The target is an unannotated protein from Actinomycetota: MDDNGYLAITDRIKDMFIVGGFNAYPAEIENALLTHPSVAQVAVVGQPDDRLGEVGHAFVVLRTEQTVSEQELIEWSRQCMANYKVPRHVTFVDLLPLNASGKVLKYELRARTLG

The starting antibody Fv, numbered sequentially along each chain: VH: EVQLVESGGGLVQPGGSLRLSCAASGFTFSNYYMNWVRQAPGKGLEWVGEIETKSDGSTTHYAESVKGRFTISRDDSKNSLYLQMNSLKTEDTAVYYCARTDGDAETDDGPQTGLDPWGQGTTVTVSS VL: DIVMTQTPLSLSVTPGQPASISCKSSQSLVAFSGLDRLNWVLQKPGQSPQRLIYEASNRSSGVPDRFSGSGSGTDFTLKISRVEAEDVGVYYCMQNEGLATFGQGTKLEIK

Predicted complex (target, then binder):
């Protein structure tokens, strides 16, 4: 229907955040984190950052009896994704907030990052 | 201006069927969960059901009082929400409102809070 | 379902005087975020419902600051500091922590 300007706006309404001018896509980061042997579930949102605009915050459910620290998971991430995509924060949770259909409620995660 | 306009209400006999429509304008309809809420004469508000966006599977949820009899659907190309009501009972007599779940489901923040806005309502009367 | 109980069910107020409406839920409405999934909705005579308050205490756009919401968990209050003639109608609390449910409504009238 519309040319490139309208299509760009439509694409931006999809789940993404901006780190120092780069587009970061939570699904891409989530898929990478799910390859970690200790990670059972993950959801990533953008969190405000004074220097970069936003940075990634990963909310992680660990597999039964697994442990990994925030620092370990961040360092692991540096080995498998570009630096701007690497989450700067990781919070471990027992359960992710879901709607009735099992979709992760990212506004609940984002609100928790704000404090 | 965000608007929701319901239509299709009328008089129907018990056991009959009726289809309601809600026309949306002023927002990107395909990005929002949509709801039906009803109000029986002289009574309070009762949530009827919700439909999610196409990207979330167009999944529906219903109040127990209408499960199996009512079906919510949407047509994003027409910015329209529908309620198919079958096996109608006299207790289904009500004003039916459509309402938008607040929060754009396709952005980082997603569906957030309550129902805003509401339409003006359409009246369904189920009577012998 | 989460049951929402409002008191009083009817309220008659002299213009300029305060009004207070209570809403109690059968379960905690505190979401993962720590915010309460509690809304207040007003239905004026002959009109459709409109949202007044979300997340227990946040006013919707265009809602006068004489309306305030408070409370957390299972106990919530809507206050109107000075009731005006345009405030008449039925007030509902509504939760969206689970599938949405409404309180019974509180009818506000002017004496």
């Amino acid at each position: 229907m519309d040319d490139n300007g309208y299509l760009a706006i439509t694409d931006r309404i999809k789940d993404m955040f901006i780190v120092g001018g780069f587009n970061a896509y939570p699904a891409e980061i989530e898929n990478a984190l799910l390859t970690h042997p200790s990670v059972a579930q993950v959801a990533v949102v953008g969190q405000p950052d004074d220097r970069l605009g936003e940075v990634g915050h990963a909310f992680v459910v660990l597999r039964t009896e697994q442990t990994v620290s925030e620092q370990e998971l961040i360092e692991w991430s540096r080995q498998c994704m570009a630096n701007y995509k690497v989450p700067r924060h990781v919070t471990f949770v027992d359960l992710l907030p879901l709607n009735a259909s099992g979709k992760v409620l990212k506004y609940e995660l984002r609100a928790r990052t704000l404090g | 201006e965000v608007q929701l306009v319901e239509s299709g209400g009328g008089l129907v006999q018990p056991g009959g069927s009726l289809r309601l429509s809600c026309a949306a304008s002023g927002f990107t309809f395909s990005n929002y969960y949509m709801n039906w809420v009803r109000q029986a004469p002289g009574k309070g508000l009762e949530w009827v059901g919700e439909i999610e966006t196409k990207s979330d599977g167009s999944t529906t949820h219903y109040a127990e009082s209408v499960k199996g009899r009512f079906t919510i659907s949407r047509d994003d190309s027409k910015n329209s929400l529908y309620l198919q009501m079958n096996s109608l009972k006299t207790e289904d007599t009500a004003v039916y409102y459509c309402a938008r779940t607040d929060g754009d489901a396709e952005t980082d923040d997603g569906p957030q809070t309550g129902l805003d806005p509401w339409g003006q309502g359409t009246t369904v009367t189920v009577s012998s | 379902d989460i049951v929402m109980t409002q008191t009083p069910l009817s309220l008659s107020v002299t213009p300029g005087q305060p009004a207070s409406i209570s809403c109690k839920s059968s379960q905690s409405l505190v979401a993962f975020s720590g915010l309460d999934r509690l809304n207040w909705v007003l239905q004026k005579p002959g009109q459709s419902p409109q949202r007044l308050i979300y997340e227990a205490s946040n006013r919707s756009s265009g809602v006068p600051d004489r309306f305030s919401g408070s409370g957390s968990g299972t106990d919530f209050t809507l206050k109107i500091s000075r009731v005006e003639a345009e405030d008449v109608g039925v007030y509902y609390c509504m939760q969206n922590e689970g599938l949405a449910t409404f309180g019974q409504g509180t009818k506000l009238e002017i004496k």

All structures and binding effects here are computed rather than measured.

The first mutant pairs heavy N31L with light L99N. Heavy N31 has no steady target contact, and light L99 only grazes target A100. The pair is predicted to hurt binding relative to the starting design, which remains the reference. The mutant cannot be placed reliably on the target, and such sparse original contacts do not explain the loss.

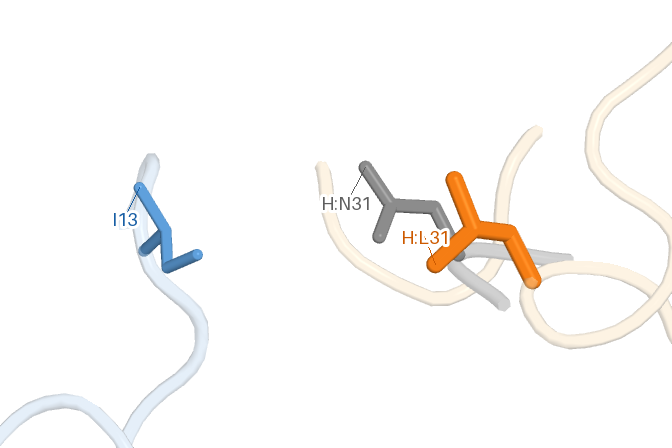
Heavy N31L with target I13, showing the old side chain in gray, the new in orange and the target in blue. These views use one predicted model apiece and draw its polar contacts as dashes; some don't hold up in repeat predictions, and the text doesn't count them.

Heavy Y33 hydrogen-bonds to target N99, and heavy T59 rests against target S101. Once heavy Y33L and T59L are made, the binder is expected to grip more loosely than the reference. Its new contacts are uncertain, but two leucines may suit this polar loop poorly.

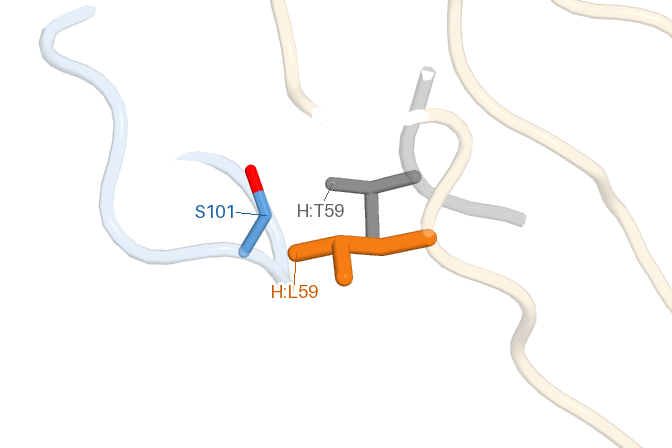
Heavy T59L with target S101.

Heavy Y33F removes the hydroxyl from the partner of target N99, while light R37G removes an arginine that hydrogen-bonds to target Y107 and forms a salt bridge with target E108. In prediction, this mutant underperforms the reference. No dependable pose emerges, though lost polar bonding at either site could be responsible.

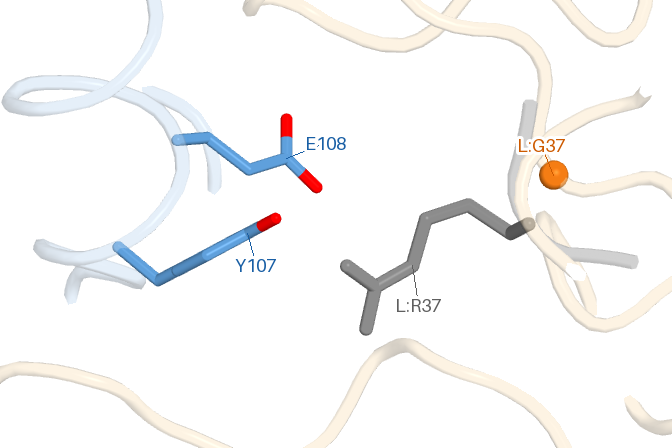
Light R37G with target Y107 and E108.

Consider light F32R with light R37I. Light F32 nestles among target F59, V93, P97, E108, L109 and R112, while light R37 holds target Y107 and E108. The pair is predicted to hurt binding severely. The pose is unresolved, but a charge in a largely nonpolar pocket would plausibly compound the loss of the salt bridge.

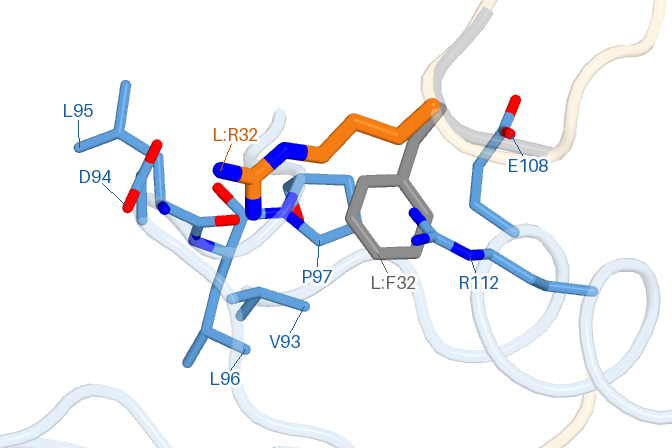
Light F32R laid onto the reference pose, with target V93, P97, E108 and R112.

Light F32Y alters the same pocket residue, and heavy T107S changes one with no lasting target contact. With both in place, the modelled grip is looser than the reference's. The geometry is uncertain; the pocket may accommodate an added hydroxyl poorly, although the heavy mutation could also contribute.

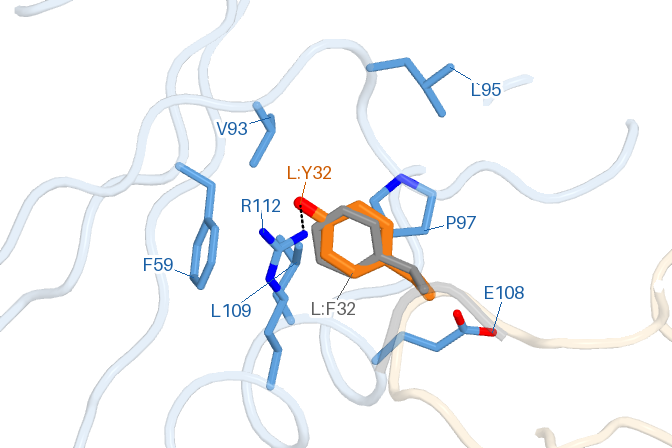
Light F32Y with target F59, V93, P97 and L109.

Heavy D108T replaces an aspartate that pairs with target R110 but lies near the acidic target D15 and E54. Light S33G accompanies it, removing a side chain that touches and hydrogen-bonds to target E108. The computed standing falls below the reference. No reliable structure shows why, but the lost bonds may outweigh any relief of repulsion.

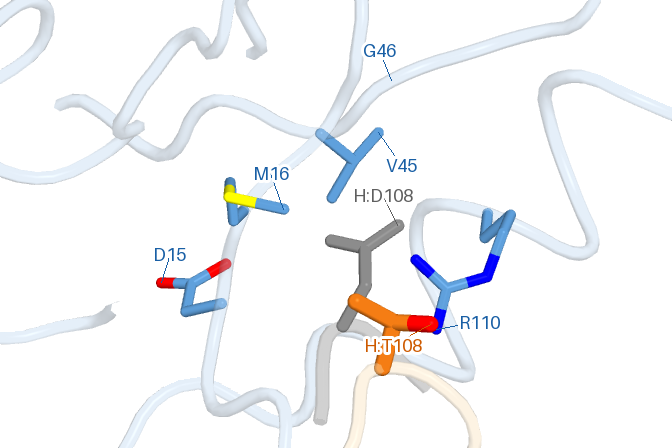
Heavy D108T with target D15, M16 and R110.

Take heavy T101D and G110Y together with light L35I and R37Y. Heavy T101 and light L35 lack steady target contacts, heavy G110 brushes target Y107, and light R37 bonds to target Y107 and E108. The set is predicted to weaken binding. Its placement is unclear, and losing the arginine's salt bridge is only one possible cause.

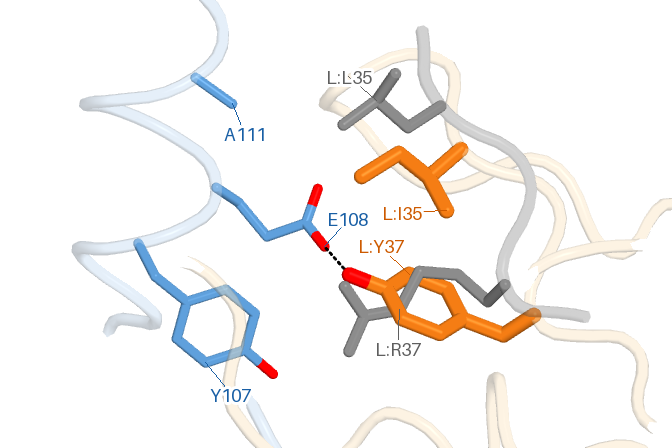
Light R37Y and L35I with target Y107, E108 and A111.

Heavy D56 forms a salt bridge with target K103, while light A31 skims target E108, light F32 occupies the pocket and light S33 bonds to target E108. Once heavy D56N and light A31L, F32I and S33T are made, the expected grip is far looser than the reference's. The new contacts cannot be assigned, but giving up both a charge pair and the aromatic ring is probably costly.

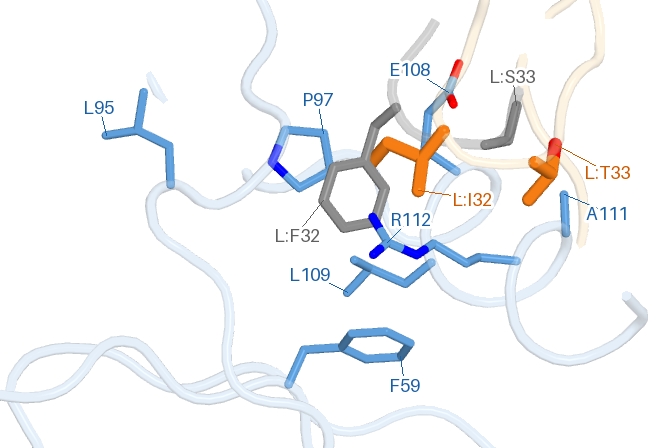
Light F32I and S33T laid onto the reference pose, with target F59, P97, E108 and R112.

Heavy D56Q neutralizes the partner of target K103, and heavy P111V replaces a proline whose backbone hydrogen-bonds to target Y107. This combination is predicted to underperform the reference. It has no trustworthy pose, though glutamine's inability to form a salt bridge may contribute.

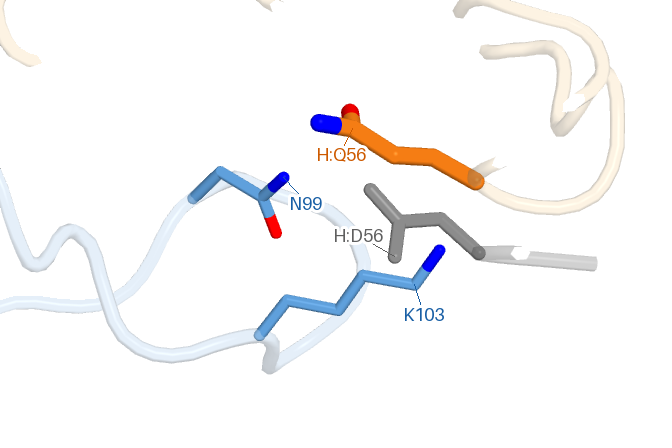
Heavy D56Q with target N99 and K103.

Now consider heavy P111T and light A31R, at the backbone contact with target Y107 and the faint contact with target E108, respectively. They are predicted to hurt binding. With the pose in doubt, crowding by the long arginine is only a conjecture.

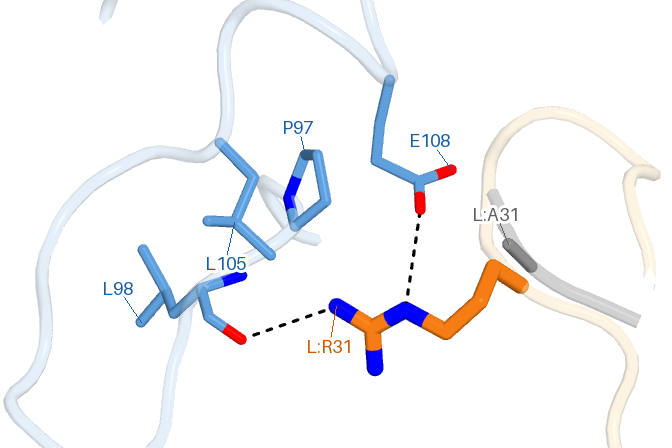
Light A31R with target P97, L98, L105 and E108.

Heavy D56 pairs with target K103, and heavy T59 lies against target S101. After heavy D56A and T59H, the binder is expected to hold more loosely than the reference, still the starting design. No clear arrangement emerges, but alanine cannot keep the salt bridge, and histidine may fit poorly beside the target loop.

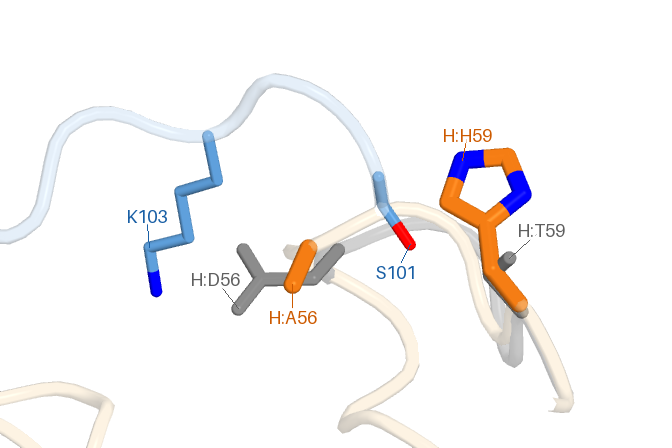
Heavy D56A and T59H laid onto the reference pose, with target S101 and K103.

Heavy P111F and light A31S replace the proline bonded through its backbone to target Y107 and the alanine grazing target E108. This mutant outperforms the reference in prediction and takes its place. Heavy F111 lies against target Y107, and light S31 hydrogen-bonds to target E108. Elsewhere, heavy A105 loses its backbone bond to target K103, and heavy D108 loses both its salt bridge with target R110 and its close approach to target E54. Aromatic packing and a small hydrogen-bond donor probably outweigh the losses, though their shares cannot be separated.

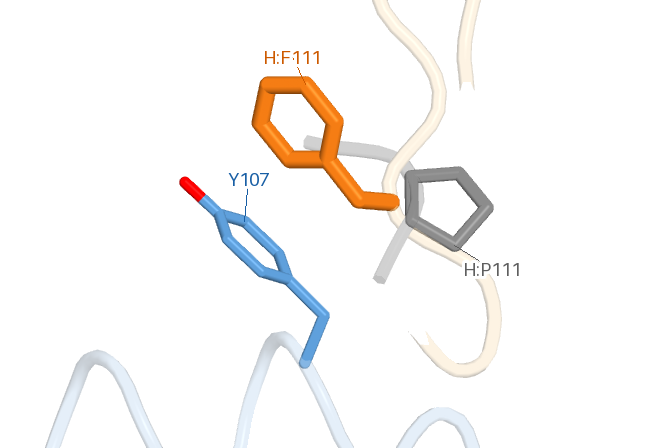
Heavy P111F with target Y107.

Turn to heavy G26S, D109K, F111Y and Q112P. In the reference, heavy G26 and Q112 have no steady target contact, heavy D109 bonds backbone to backbone with target K106 and Y107, and heavy F111 touches target Y107. The set is predicted to help binding greatly and becomes the reference. Heavy Y111 rests against target Y107, E108 and A111 and hydrogen-bonds to that glutamate. Heavy P112 also meets target Y107, while heavy S26 and K109 make no lasting contact.

The pose shifts as well. Heavy E52 gains a salt bridge with target K103, and heavy D56 gains one with target K14 plus a backbone bond to target K103. Heavy Y33 releases target N99, and heavy E52 and T59 release target S101. The gain may reflect broader coverage of the target helix and better charge pairing, with no single mutation isolated.

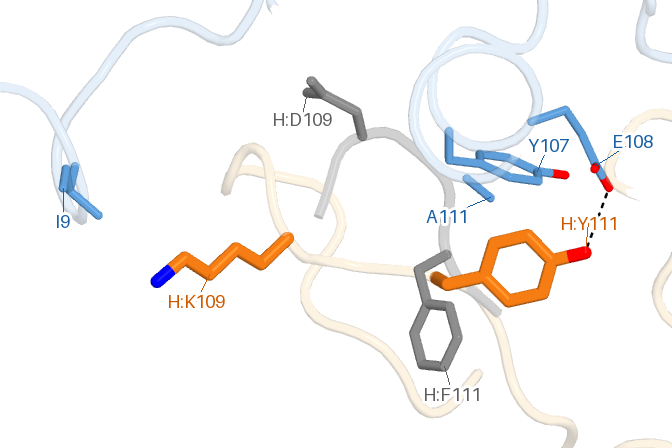
Heavy D109K and F111Y, with the old binder laid onto the new pose beside target I9, Y107, E108 and A111.

Heavy D108 now sits near the like charge of target E54 and makes a backbone hydrogen bond to target R110, while heavy G110 only brushes target Y107 and R110. Once heavy D108R and G110Y are made, the binder is expected to grip more tightly than the reference, and both are kept. Heavy R108 retains the backbone bond, forms a salt bridge with target E54 and hydrogen-bonds to the backbone of target M16. Heavy Y110 settles against target Y107. Elsewhere, heavy S55 gains a hydrogen bond to target K14, and light F32 loses a backbone bond to target R112. Turning repulsion into attraction and adding an aromatic contact plausibly explain the gain together.

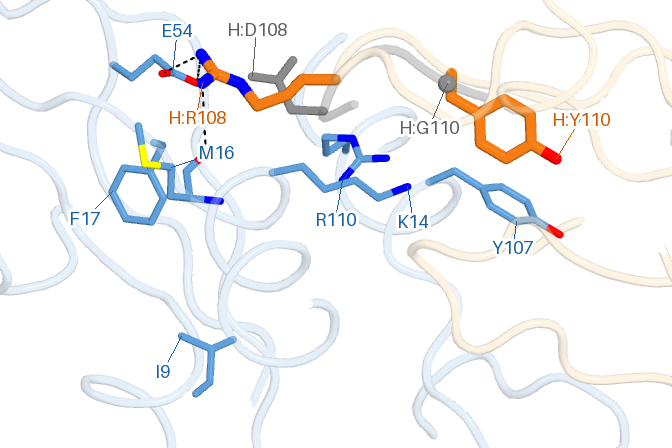
Heavy D108R and G110Y with target M16, E54, Y107 and R110.

This mutant is the best overall, predicted to bind far better than the start, with a confidently modelled interface: VH: EVQLVESGGGLVQPGGSLRLSCAASSFTFSNYYMNWVRQAPGKGLEWVGEIETKSDGSTTHYAESVKGRFTISRDDSKNSLYLQMNSLKTEDTAVYYCARTDGDAETRKYYPTGLDPWGQGTTVTVSS VL: DIVMTQTPLSLSVTPGQPASISCKSSQSLVSFSGLDRLNWVLQKPGQSPQRLIYEASNRSSGVPDRFSGSGSGTDFTLKISRVEAEDVGVYYCMQNEGLATFGQGTKLEIK

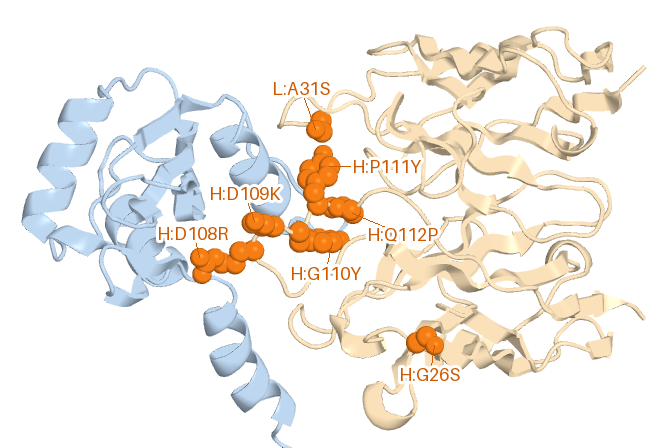
The final complex, with the target pale blue, the binder pale orange and side chains that differ from the start as orange spheres.

The predictions favor a binder that surrounds target Y107 with rings, here heavy Y110, Y111 and P112, and offers target E108 hydroxyl groups from heavy Y111 and the small light S31 and S33. They favor phenylalanine at light 32, in the pocket lined by target F59, V93, P97 and L109. Around these contacts they favor complementary charges: arginine at heavy 108 for target E54, an acid at heavy 52 for target K103, and acids at heavy 56 and 106 for target K14. Heavy H61 and light L99 add contact with the target loop at A100.

They disfavor replacing light F32, neutralizing heavy D56, or giving up the polar side chains of heavy Y33 and light R37 in the starting pose. Each of those changes comes with other mutations, so these cautions apply most firmly to the combinations tried.